What a designed minibinder needs to hold a DUF433 domain

The target is a bacterial DUF433 domain-containing protein.

Target sequence: MVASIDIGTLITRDPKLHSGRPIIAGTGTSVGRIAALYKQGYSAEEIAADKPHLTLVQIYAALTYYHANQAEIDTDLAEEQAAYEELAALHYSKQHQQ

Starting binder: MKFKKNKYGVPFRELRFKIAKGETEEEVLKRVADLLAVVKDFDYAIDEMVFIAPKDDAKEIIKEMEKQGLTLIKSYKVLFAENGLPVRVEQ

In silico complex, binder last:
């Protein structure tokens, strides 16, 4: 008999990874990264093709978590975007101060 | 789909490194976390470390990562999606 998968176990957190943000259990891939790709227009199948160590079940679990917790994940993405903008600003400032 | 440079027009690169044989992601993270101020995407099942950084910083990052035992696999041009997150688009 094949046991059913408890989909609630497919998403977890690890304080050592991604600042404790939601990840796909057993991987280092954050829900936010999957959500970002999805929001850019990639299908779950296209994401799986680019990440061959992930299954469709894992990708759909991340997307399900995103849709159930959009405010949380959108906040995580906004913080990530701000970090890239800060790096860009720092780099720009260095070039224009010299 | 529309991609653009960031607000300041600063070019970014995605750098993919192979983790040295016999090392864990946790060990590598401890050695390099303070060196790189970018978000990392680790997929420990494929033994790779991914960093996204300004292009002008890439030479120093590659040099330092190789000193730490990580071998550069590939570098990609990065643009930014509407949500402000990086997307690799070409070499």
């Amino acid at each position: 008999m094949v046991a059913s998968i408890d989909i609630g176990t497919l998403i977890t957190r690890d304080p050592k990874l991604h600042s404790g943000r939601p990840i796909i259990a057993g991987t280092g891939t954050s829900v936010g990264r999957i959500a970002a790709l999805y929001k850019q227009g990639y299908s779950a199948e296209e994401i799986a093709a680019d990440k061959p160590h992930l299954t469709l079940v894992q990708i759909y679990a991340a997307l399900t978590y995103y849709h159930a917790n959009q405010a949380e994940i959108d906040t995580d993405l906004a913080e990530e975007q701000a970090a890239y903008e800060e790096l860009a600003a720092l780099h720009y400032s260095k070039q224009h101060q010299q | 789909m529309k991609f653009k440079k960031n607000k300041y027009g600063v070019p970014f690169r995605e750098l993919r490194f192979k983790i040295a044989k016999g090392e864990t992601e946790e060990e590598v993270l401890k050695r390099v976390a303070d060196l790189l101020a970018v978000v990392k995407d680790f997929d420990y099942a494929i033994d790779e470390m991914v960093f996204i950084a300004p292009k002008d910083d890439a030479k120093e990052i590659i040099k330092e990562m190789e000193k730490q035992g990580l071998t550069l696999i590939k570098s990609y041009k990065v643009l930014f999606a509407e949500n402000g997150l990086p997307v690799r688009v070409e070499q």

Every structure and every effect described here is computed, taken from a structure prediction model's own score for the interface, and none has been tested in the lab.

1. The first variant carries two replacements in the binder, Y44->P in a loop and D56->E at helix 2. Predicted affinity rises, and both are carried forward. Y44 had only a slight contact with the target's T27 and G28, while P44 rests against the target's L17. D56 already sat against the target's H91; E56 stays there and adds a hydrogen bond to it. Elsewhere, the binder's L36 now reaches the target's L87 and L90, and the backbone of K7 bonds to E85, while V10 loses Y92 and A81 loses Q40. The longer acid at 56 probably helps it reach H91, but the two replacements came together, so neither can claim the gain.

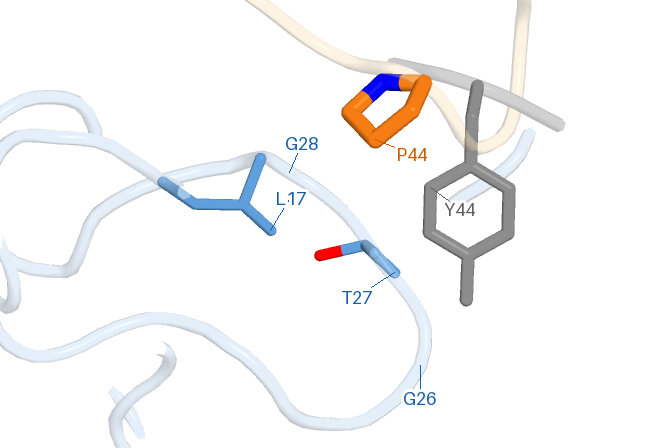
Close-up of Y44->P, with the old side chain in gray, the new one in orange and the target's L17, G26, T27 and G28 in blue. Dashes in these pictures mark polar contacts in a single prediction; a bond that most other predictions lack is treated as absent in the text.

2. Next comes a single replacement in the loop before strand 5, N83->D. Predicted affinity rises by a large margin, and D83 joins the parent. The contacts don't account for a gain of this size. N83 lay at the fringe of the target's K39, Q40 and Q81, and D83 is just as marginal, near Q40 and Q81 only. The swap trades a neutral side chain for a negative one of almost the same size, so charge is the likelier reason, perhaps through longer-range attraction to the positive K39 nearby.

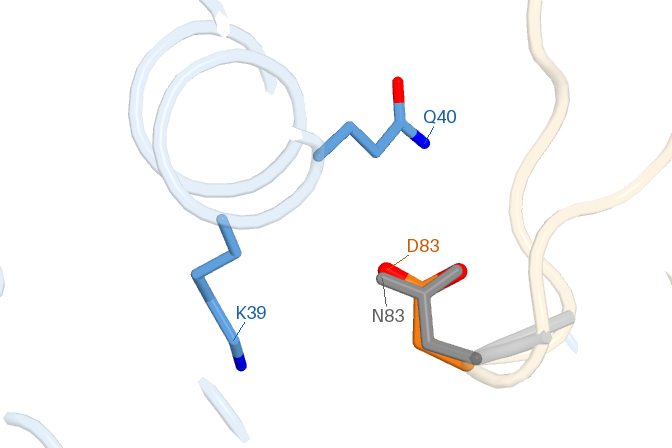
Close-up of N83->D beside the target's K39 and Q40.

3. This variant changes strand 2 of the binder with V39->L. Predicted affinity rises again, and L39 is kept. Neither V39 nor L39 has a steady contact with the target, so any benefit must be indirect. The one recorded difference at the interface is far from the replacement in sequence: E56 on the binder gains a hydrogen bond to the target's Q95. A slightly larger greasy side chain may settle the binder's own fold a little better, but the contacts can't confirm that.

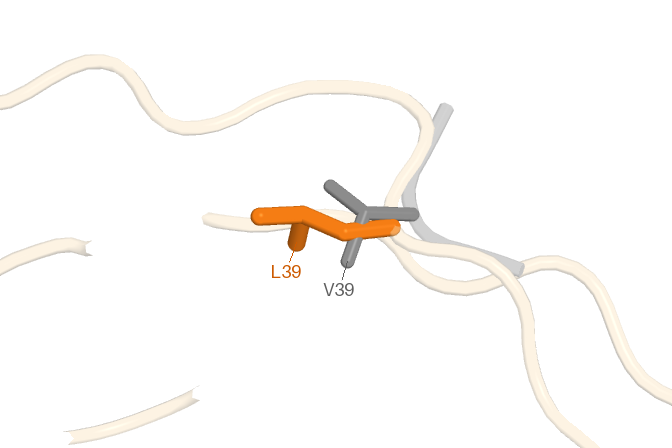
Close-up of V39->L, where no target residue is close enough to be drawn.

4. Two greasy residues turn polar together here, I46->S in a loop and L85->K in strand 5. Predicted affinity falls sharply, and the parent stays as it was. In the parent, I46 sits against the target's H53, and L85 covers the target's L77, E80, Q81 and Y84. With both replaced, the model no longer places either residue reliably against the target. Losing two nonpolar contacts at once is a plausible cause, though this pair can't show which loss matters more.

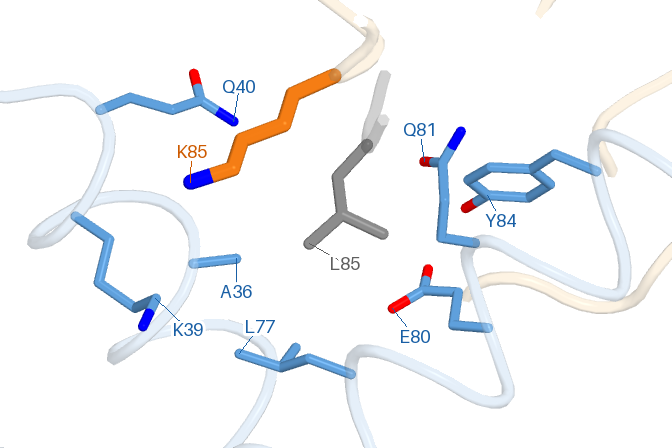
Close-up of L85->K near the target's A36, K39, Q40, L77, E80, Q81 and Y84.

5. In strand 1, the binder's aromatic F12 is shortened with F12->L. Predicted affinity falls, so F12 remains. In the parent, F12 lies against the target's L87 and A88. L12 is still greasy but makes only light contact with Y84 and L87. A new contact between the binder's V87 and the target's Q40 doesn't make up the difference. The likely reason is size: leucine lacks the broad ring that covers this nonpolar patch.

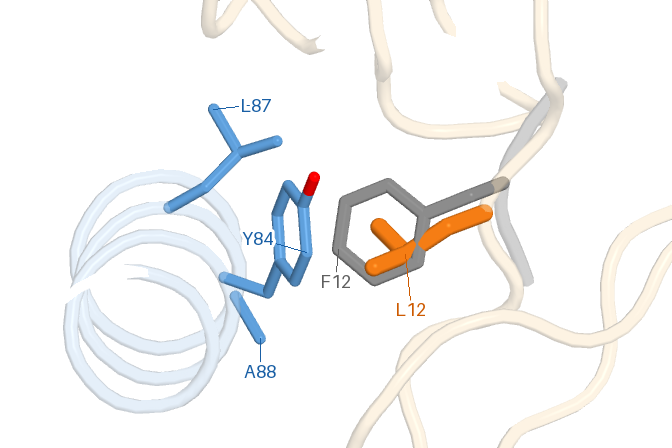
Close-up of F12->L with the target's Y84, L87 and A88.

6. The same position now keeps its ring and gains a hydroxyl, with F12->Y. Predicted affinity falls sharply, and the parent is unchanged. On paper the contacts look richer: Y12 still covers the target's L87 and A88, and its side chain hydrogen-bonds to the backbone of Y84 and A88. Against that, the binder's A45 loses its contact with T27. A plausible reading is that placing a polar hydroxyl in a greasy setting costs more than the new bonds return.

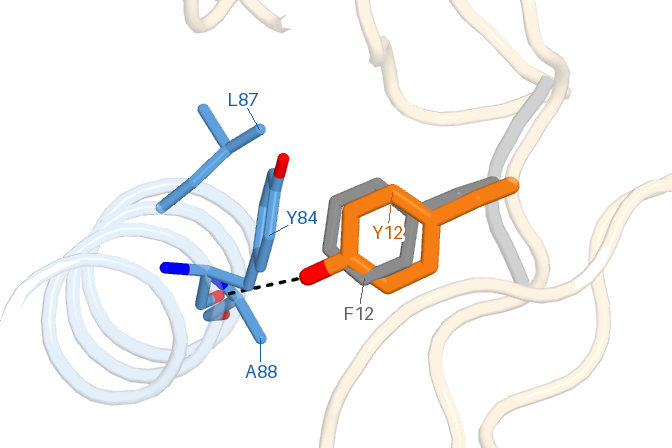
Close-up of F12->Y with the target's Y84, L87 and A88.

7. Strand 2 of the binder is changed by F42->D, an aromatic ring swapped for a negative charge. Predicted affinity falls sharply, and F42 stays. The parent's F42 sits against the target's L17. D42 gives that up for a salt bridge with the target's K51. Other contacts go too: the backbone hydrogen bond from K7 to E85, and both the backbone hydrogen bond and the packing of K40 at R33. One new charge pair seems not to repay the lost greasy contact and the wider disruption.

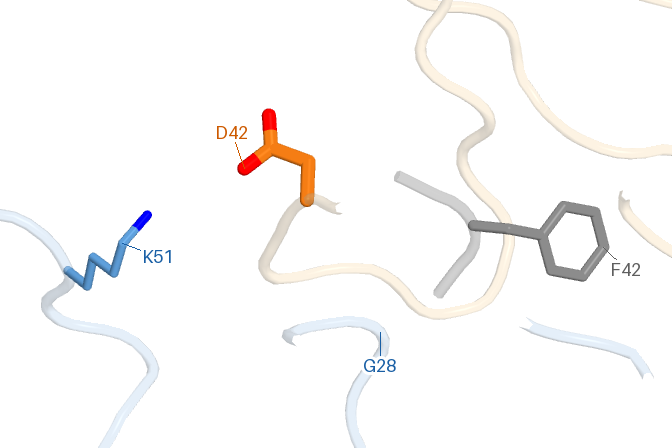
Close-up of F42->D, with the old binder laid onto the new pose, near the target's G28 and K51.

8. This variant returns to the loop before strand 5 with D83->F. Predicted affinity falls sharply, and the acid is retained. In the current parent, D83 hydrogen-bonds to the target's Q40. F83 drops that bond and leans on the target's K39 instead. The contacts of A45 with T27 and of E56 with Q95 also disappear. The surroundings here are polar and positively charged, which probably suits a small acid better than a large greasy ring.

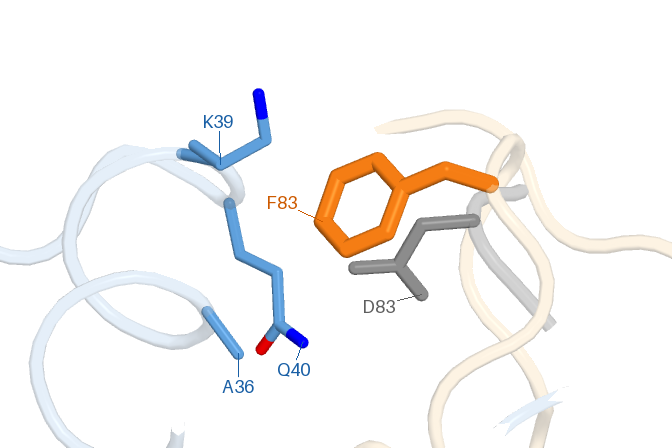
Close-up of D83->F with the target's A36, K39 and Q40.

9. In strand 4, F80->Y adds a single hydroxyl to the binder's ring. Predicted affinity falls sharply, and F80 is kept. F80 sits firmly against the target's Y84, while Y80 only grazes it. Two contacts appear elsewhere, F12 with the target's Y84 and the binder's V87 with Q40, yet they don't rescue the variant. The added polar group probably fits poorly at what is otherwise a nonpolar contact.

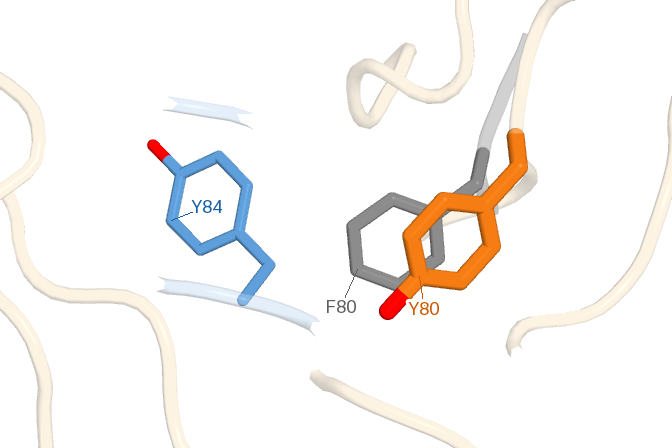
Close-up of F80->Y beside the target's Y84.

10. Here the binder's smallest residue, at the start of strand 5, gains a long polar side chain with G84->Q. Predicted affinity falls sharply, and the glycine stays. G84 has only a light contact with the target's Q81 and Y84. Q84 lies against the target's Q40, but M1 and A81 of the binder both lose their own contacts with that same residue, and the backbone hydrogen bond from K7 to E85 is gone. The likely problem is bulk: the new side chain seems to take space its neighbours were using.

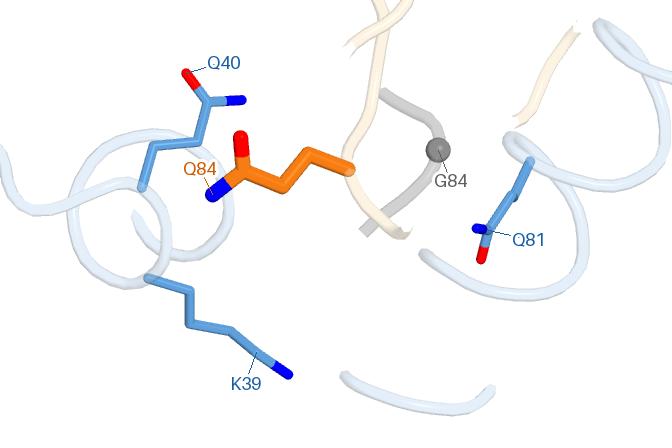
Close-up of G84->Q with the target's K39, Q40 and Q81.

11. At helix 2, E56->T swaps a charged side chain for a shorter, neutral one. Predicted affinity is essentially unchanged, so the parent keeps E56. The glutamate rests against the target's H91 and hydrogen-bonds to both H91 and Q95. T56 keeps only the hydrogen bond to H91. That shared bond may be the part that counts, since losing the rest makes little difference to the prediction.

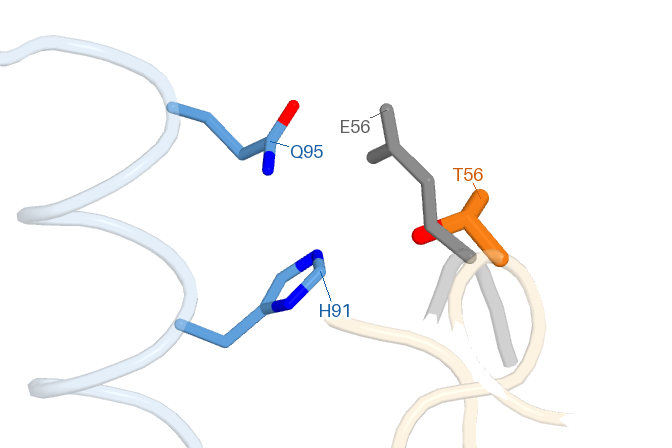
Close-up of E56->T with the target's H91 and Q95.

12. Two small nonpolar residues become polar in this variant, V10->H in a loop and A81->N in strand 4. Predicted affinity falls sharply, and neither is adopted. V10 sits against the target's A88 and H91; H10 keeps H91, loses A88 and gains a hydrogen bond to Q95. A81 rests on the target's Q40, where N81 has only a glancing contact. The backbone hydrogen bond from K7 to E85 is lost as well. Swapping greasy surface for polar groups is a reasonable suspect, but the two effects can't be separated.

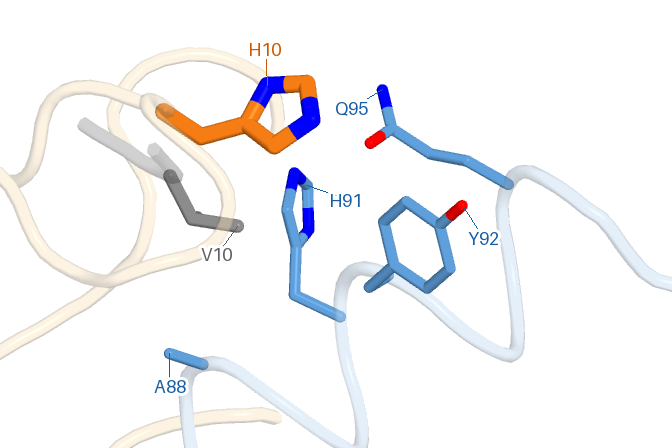
Close-up of V10->H with the target's A88, H91, Y92 and Q95.

13. Position 80 in strand 4 is tried again, this time with F80->M, which is greasy but has no ring. Predicted affinity holds about level, and the parent keeps F80. M80 still sits against the target's Y84, and F12 picks up a contact with Y84 too, while E56 loses its hydrogen bond to Q95. It seems that this spot needs a sizeable nonpolar side chain more than it needs an aromatic one.

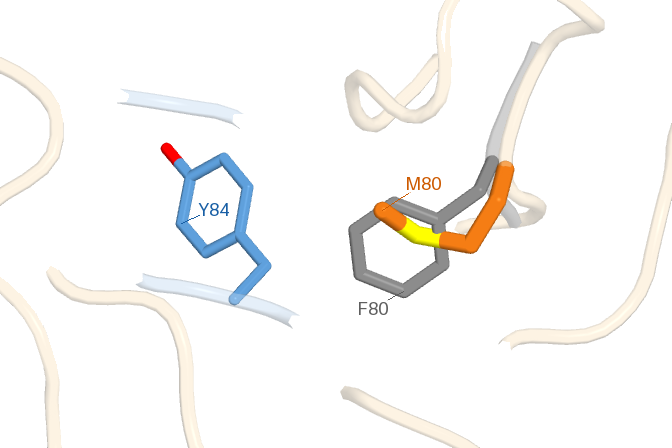
Close-up of F80->M beside the target's Y84.

14. The methionine at 80 now appears with a second replacement, L36->K in a loop together with F80->M. Predicted affinity falls sharply, and both are dropped. M80 keeps its contact with the target's Y84, and F80->M alone was close to neutral, so L36->K is the likely source of the damage. L36 covers the target's L87, L90 and H91, but K36 keeps only L90. The binder also loses the backbone hydrogen bond from K40 to R33 and the contact of A45 with T27. A positive charge is a poor match for a patch built largely from leucines.

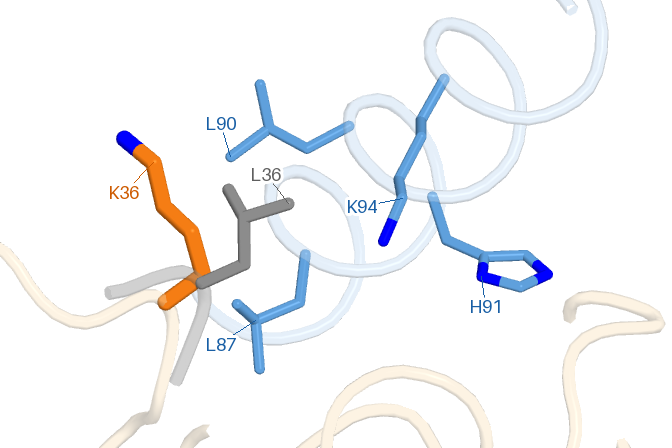
Close-up of L36->K with the target's L87, L90, H91 and K94.

15. In strand 2, K40->W replaces a positive charge with the largest natural side chain. Predicted affinity falls sharply, and K40 remains. K40 lies close to the target's R33, a pairing of like charges that looks unfavourable. W40 removes that clash and keeps both the packing and the backbone hydrogen bond at R33. However, the neighbouring D41 loses its salt bridge with R33, and the contacts of A45 with T27 and of E56 with Q95 vanish. The bulky ring may disturb that nearby charge pair.

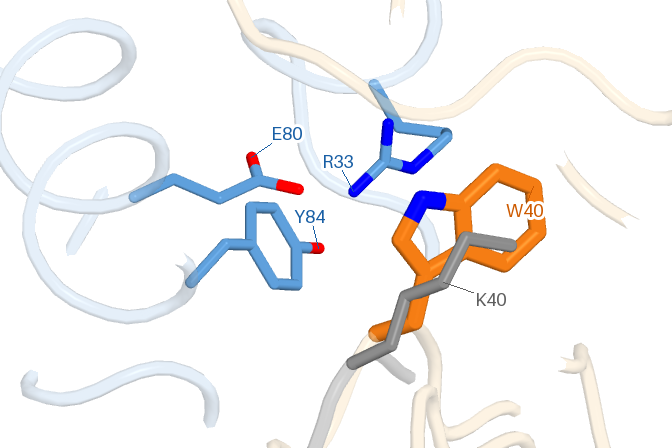
Close-up of K40->W with the target's R33, E80 and Y84.

16. P54->A trims a proline in strand 3. Predicted affinity is about the same, so P54 stays in the parent. The proline touches the target's L87 and H91, and A54 keeps only H91. The binder's L36 also loses its contacts with L87 and H91. These losses would suggest a weaker interface, yet the prediction hardly moves, and the contacts don't explain why.

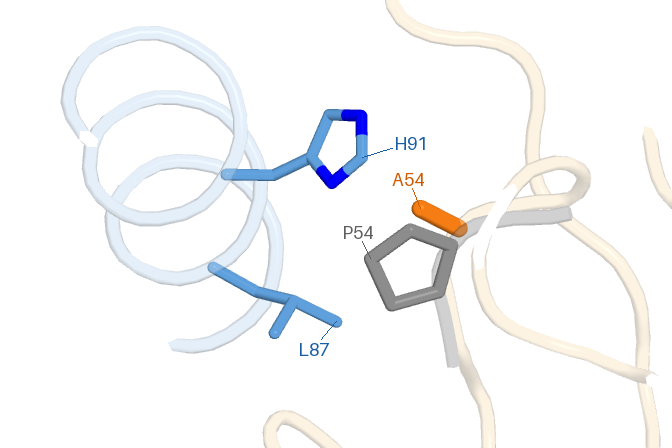
Close-up of P54->A with the target's L87 and H91.

17. This variant pairs E25->M in helix 1 with L36->W in the loop before strand 2. Predicted affinity falls sharply, and the parent is unchanged. E25 sits against the target's L17, and its side chain hydrogen-bonds to the backbone of H18; M25 keeps L17 but can't make that bond. W36 holds all of L36's contacts, with L87, L90 and H91, and adds K94. Meanwhile P44 loses L17 and A45 loses T27. The missing hydrogen bond is one likely cost, but the tryptophan's share can't be told from this pair.

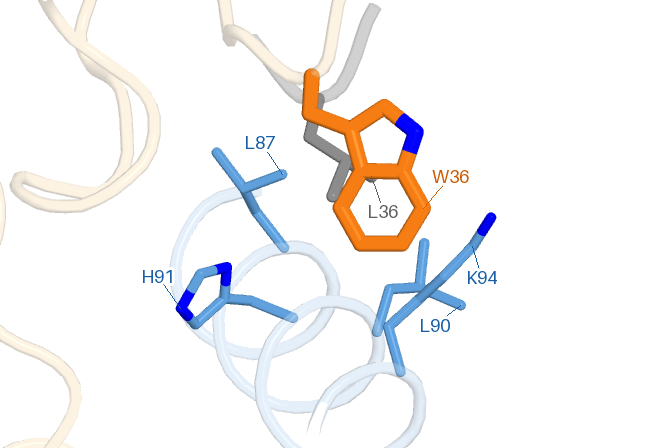
Close-up of L36->W with the target's L87, L90, H91 and K94.

18. Helix 1 is changed on its own here, with E25->S. Predicted affinity falls sharply, and E25 is kept. S25 has only a faint contact with the target's K16 and L17, and the hydrogen bond to the backbone of H18 is gone. F42 gains a backbone-to-backbone hydrogen bond with G28, and P44 moves onto T27, but D41 loses its salt bridge with R33 and D43 loses its contacts with G28. Serine is polar but short, so it probably can't do the glutamate's job.

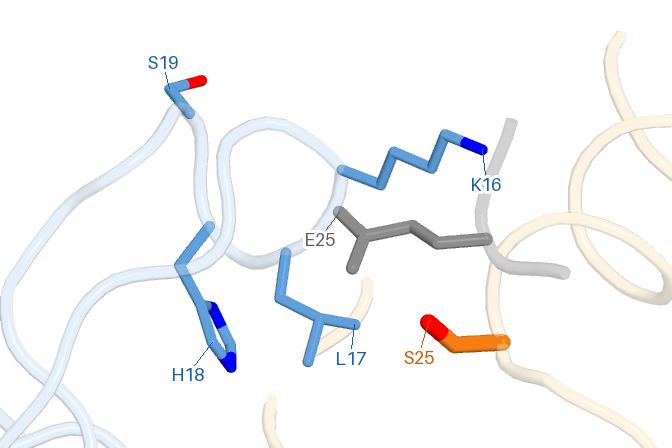
Close-up of E25->S with the target's K16, L17, H18 and S19.

19. Strand 2 is revisited with F42->Y, which keeps the ring and adds a hydroxyl. Predicted affinity falls, and the parent keeps F42. Y42 still sits against the target's L17, and its backbone gains a hydrogen bond to H18, while E56 loses its hydrogen bond to Q95. As the packing on L17 survives, the extra polarity beside a greasy residue is a plausible cost, though the contacts give no firm answer.

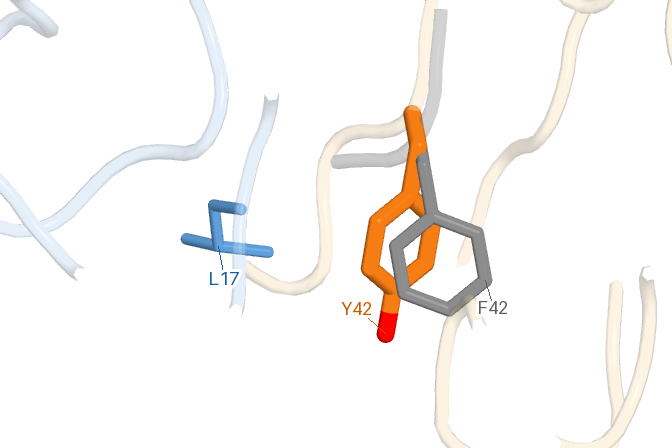
Close-up of F42->Y beside the target's L17.

The best design overall is therefore the parent that emerged from the third variant, carrying Y44->P, D56->E, N83->D and V39->L. Its predicted affinity is far above that of the starting binder.

Final binder: MKFKKNKYGVPFRELRFKIAKGETEEEVLKRVADLLAVLKDFDPAIDEMVFIAPKEDAKEIIKEMEKQGLTLIKSYKVLFAEDGLPVRVEQ

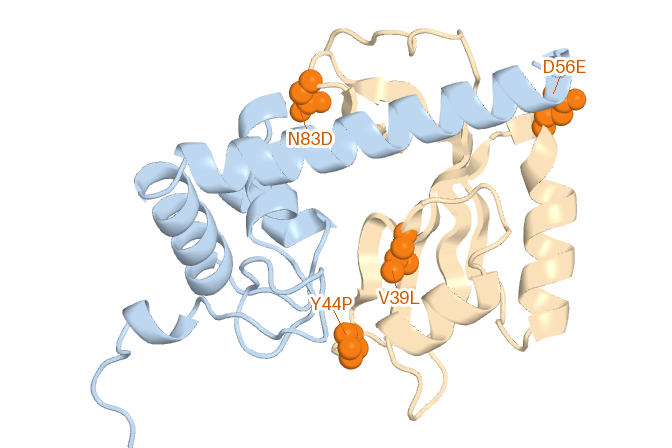
The whole final complex, with the target in pale blue, the binder in pale orange and the side chains that differ from the start as orange spheres.

What this target seems to want, as far as the predictions go, is a greasy binder surface over the helix that carries its Y84, L87, A88, L90 and H91. The binder's F12 is best left as phenylalanine, since both a smaller side chain and an added hydroxyl lower the predicted affinity. Position 80 accepts phenylalanine or methionine against Y84, but not tyrosine. Position 36 favors leucine over lysine, while tryptophan there remains unresolved.

Around the target's L17, the predictions favor a plain phenylalanine at 42 and a glutamate at 25, which touches L17 and also bonds to the backbone of H18. Near K39 and Q40, they favor a small acid at 83, ahead of both asparagine and phenylalanine, with glycine left alone at 84. K40 is better kept than turned into tryptophan, even though it sits close to R33.

Some positions are forgiving: 56 takes glutamate or threonine, and 54 takes proline or alanine. Others are less certain. Polar replacements at 46 and 85, and at 10 and 81, failed only as pairs, so caution is wiser there than a firm rule. The gain from leucine at 39 is a reminder that a residue can matter without touching the target. Above all, the predictions advise against putting polar groups or charge into the greasy contacts, even when a new hydrogen bond or salt bridge appears in exchange.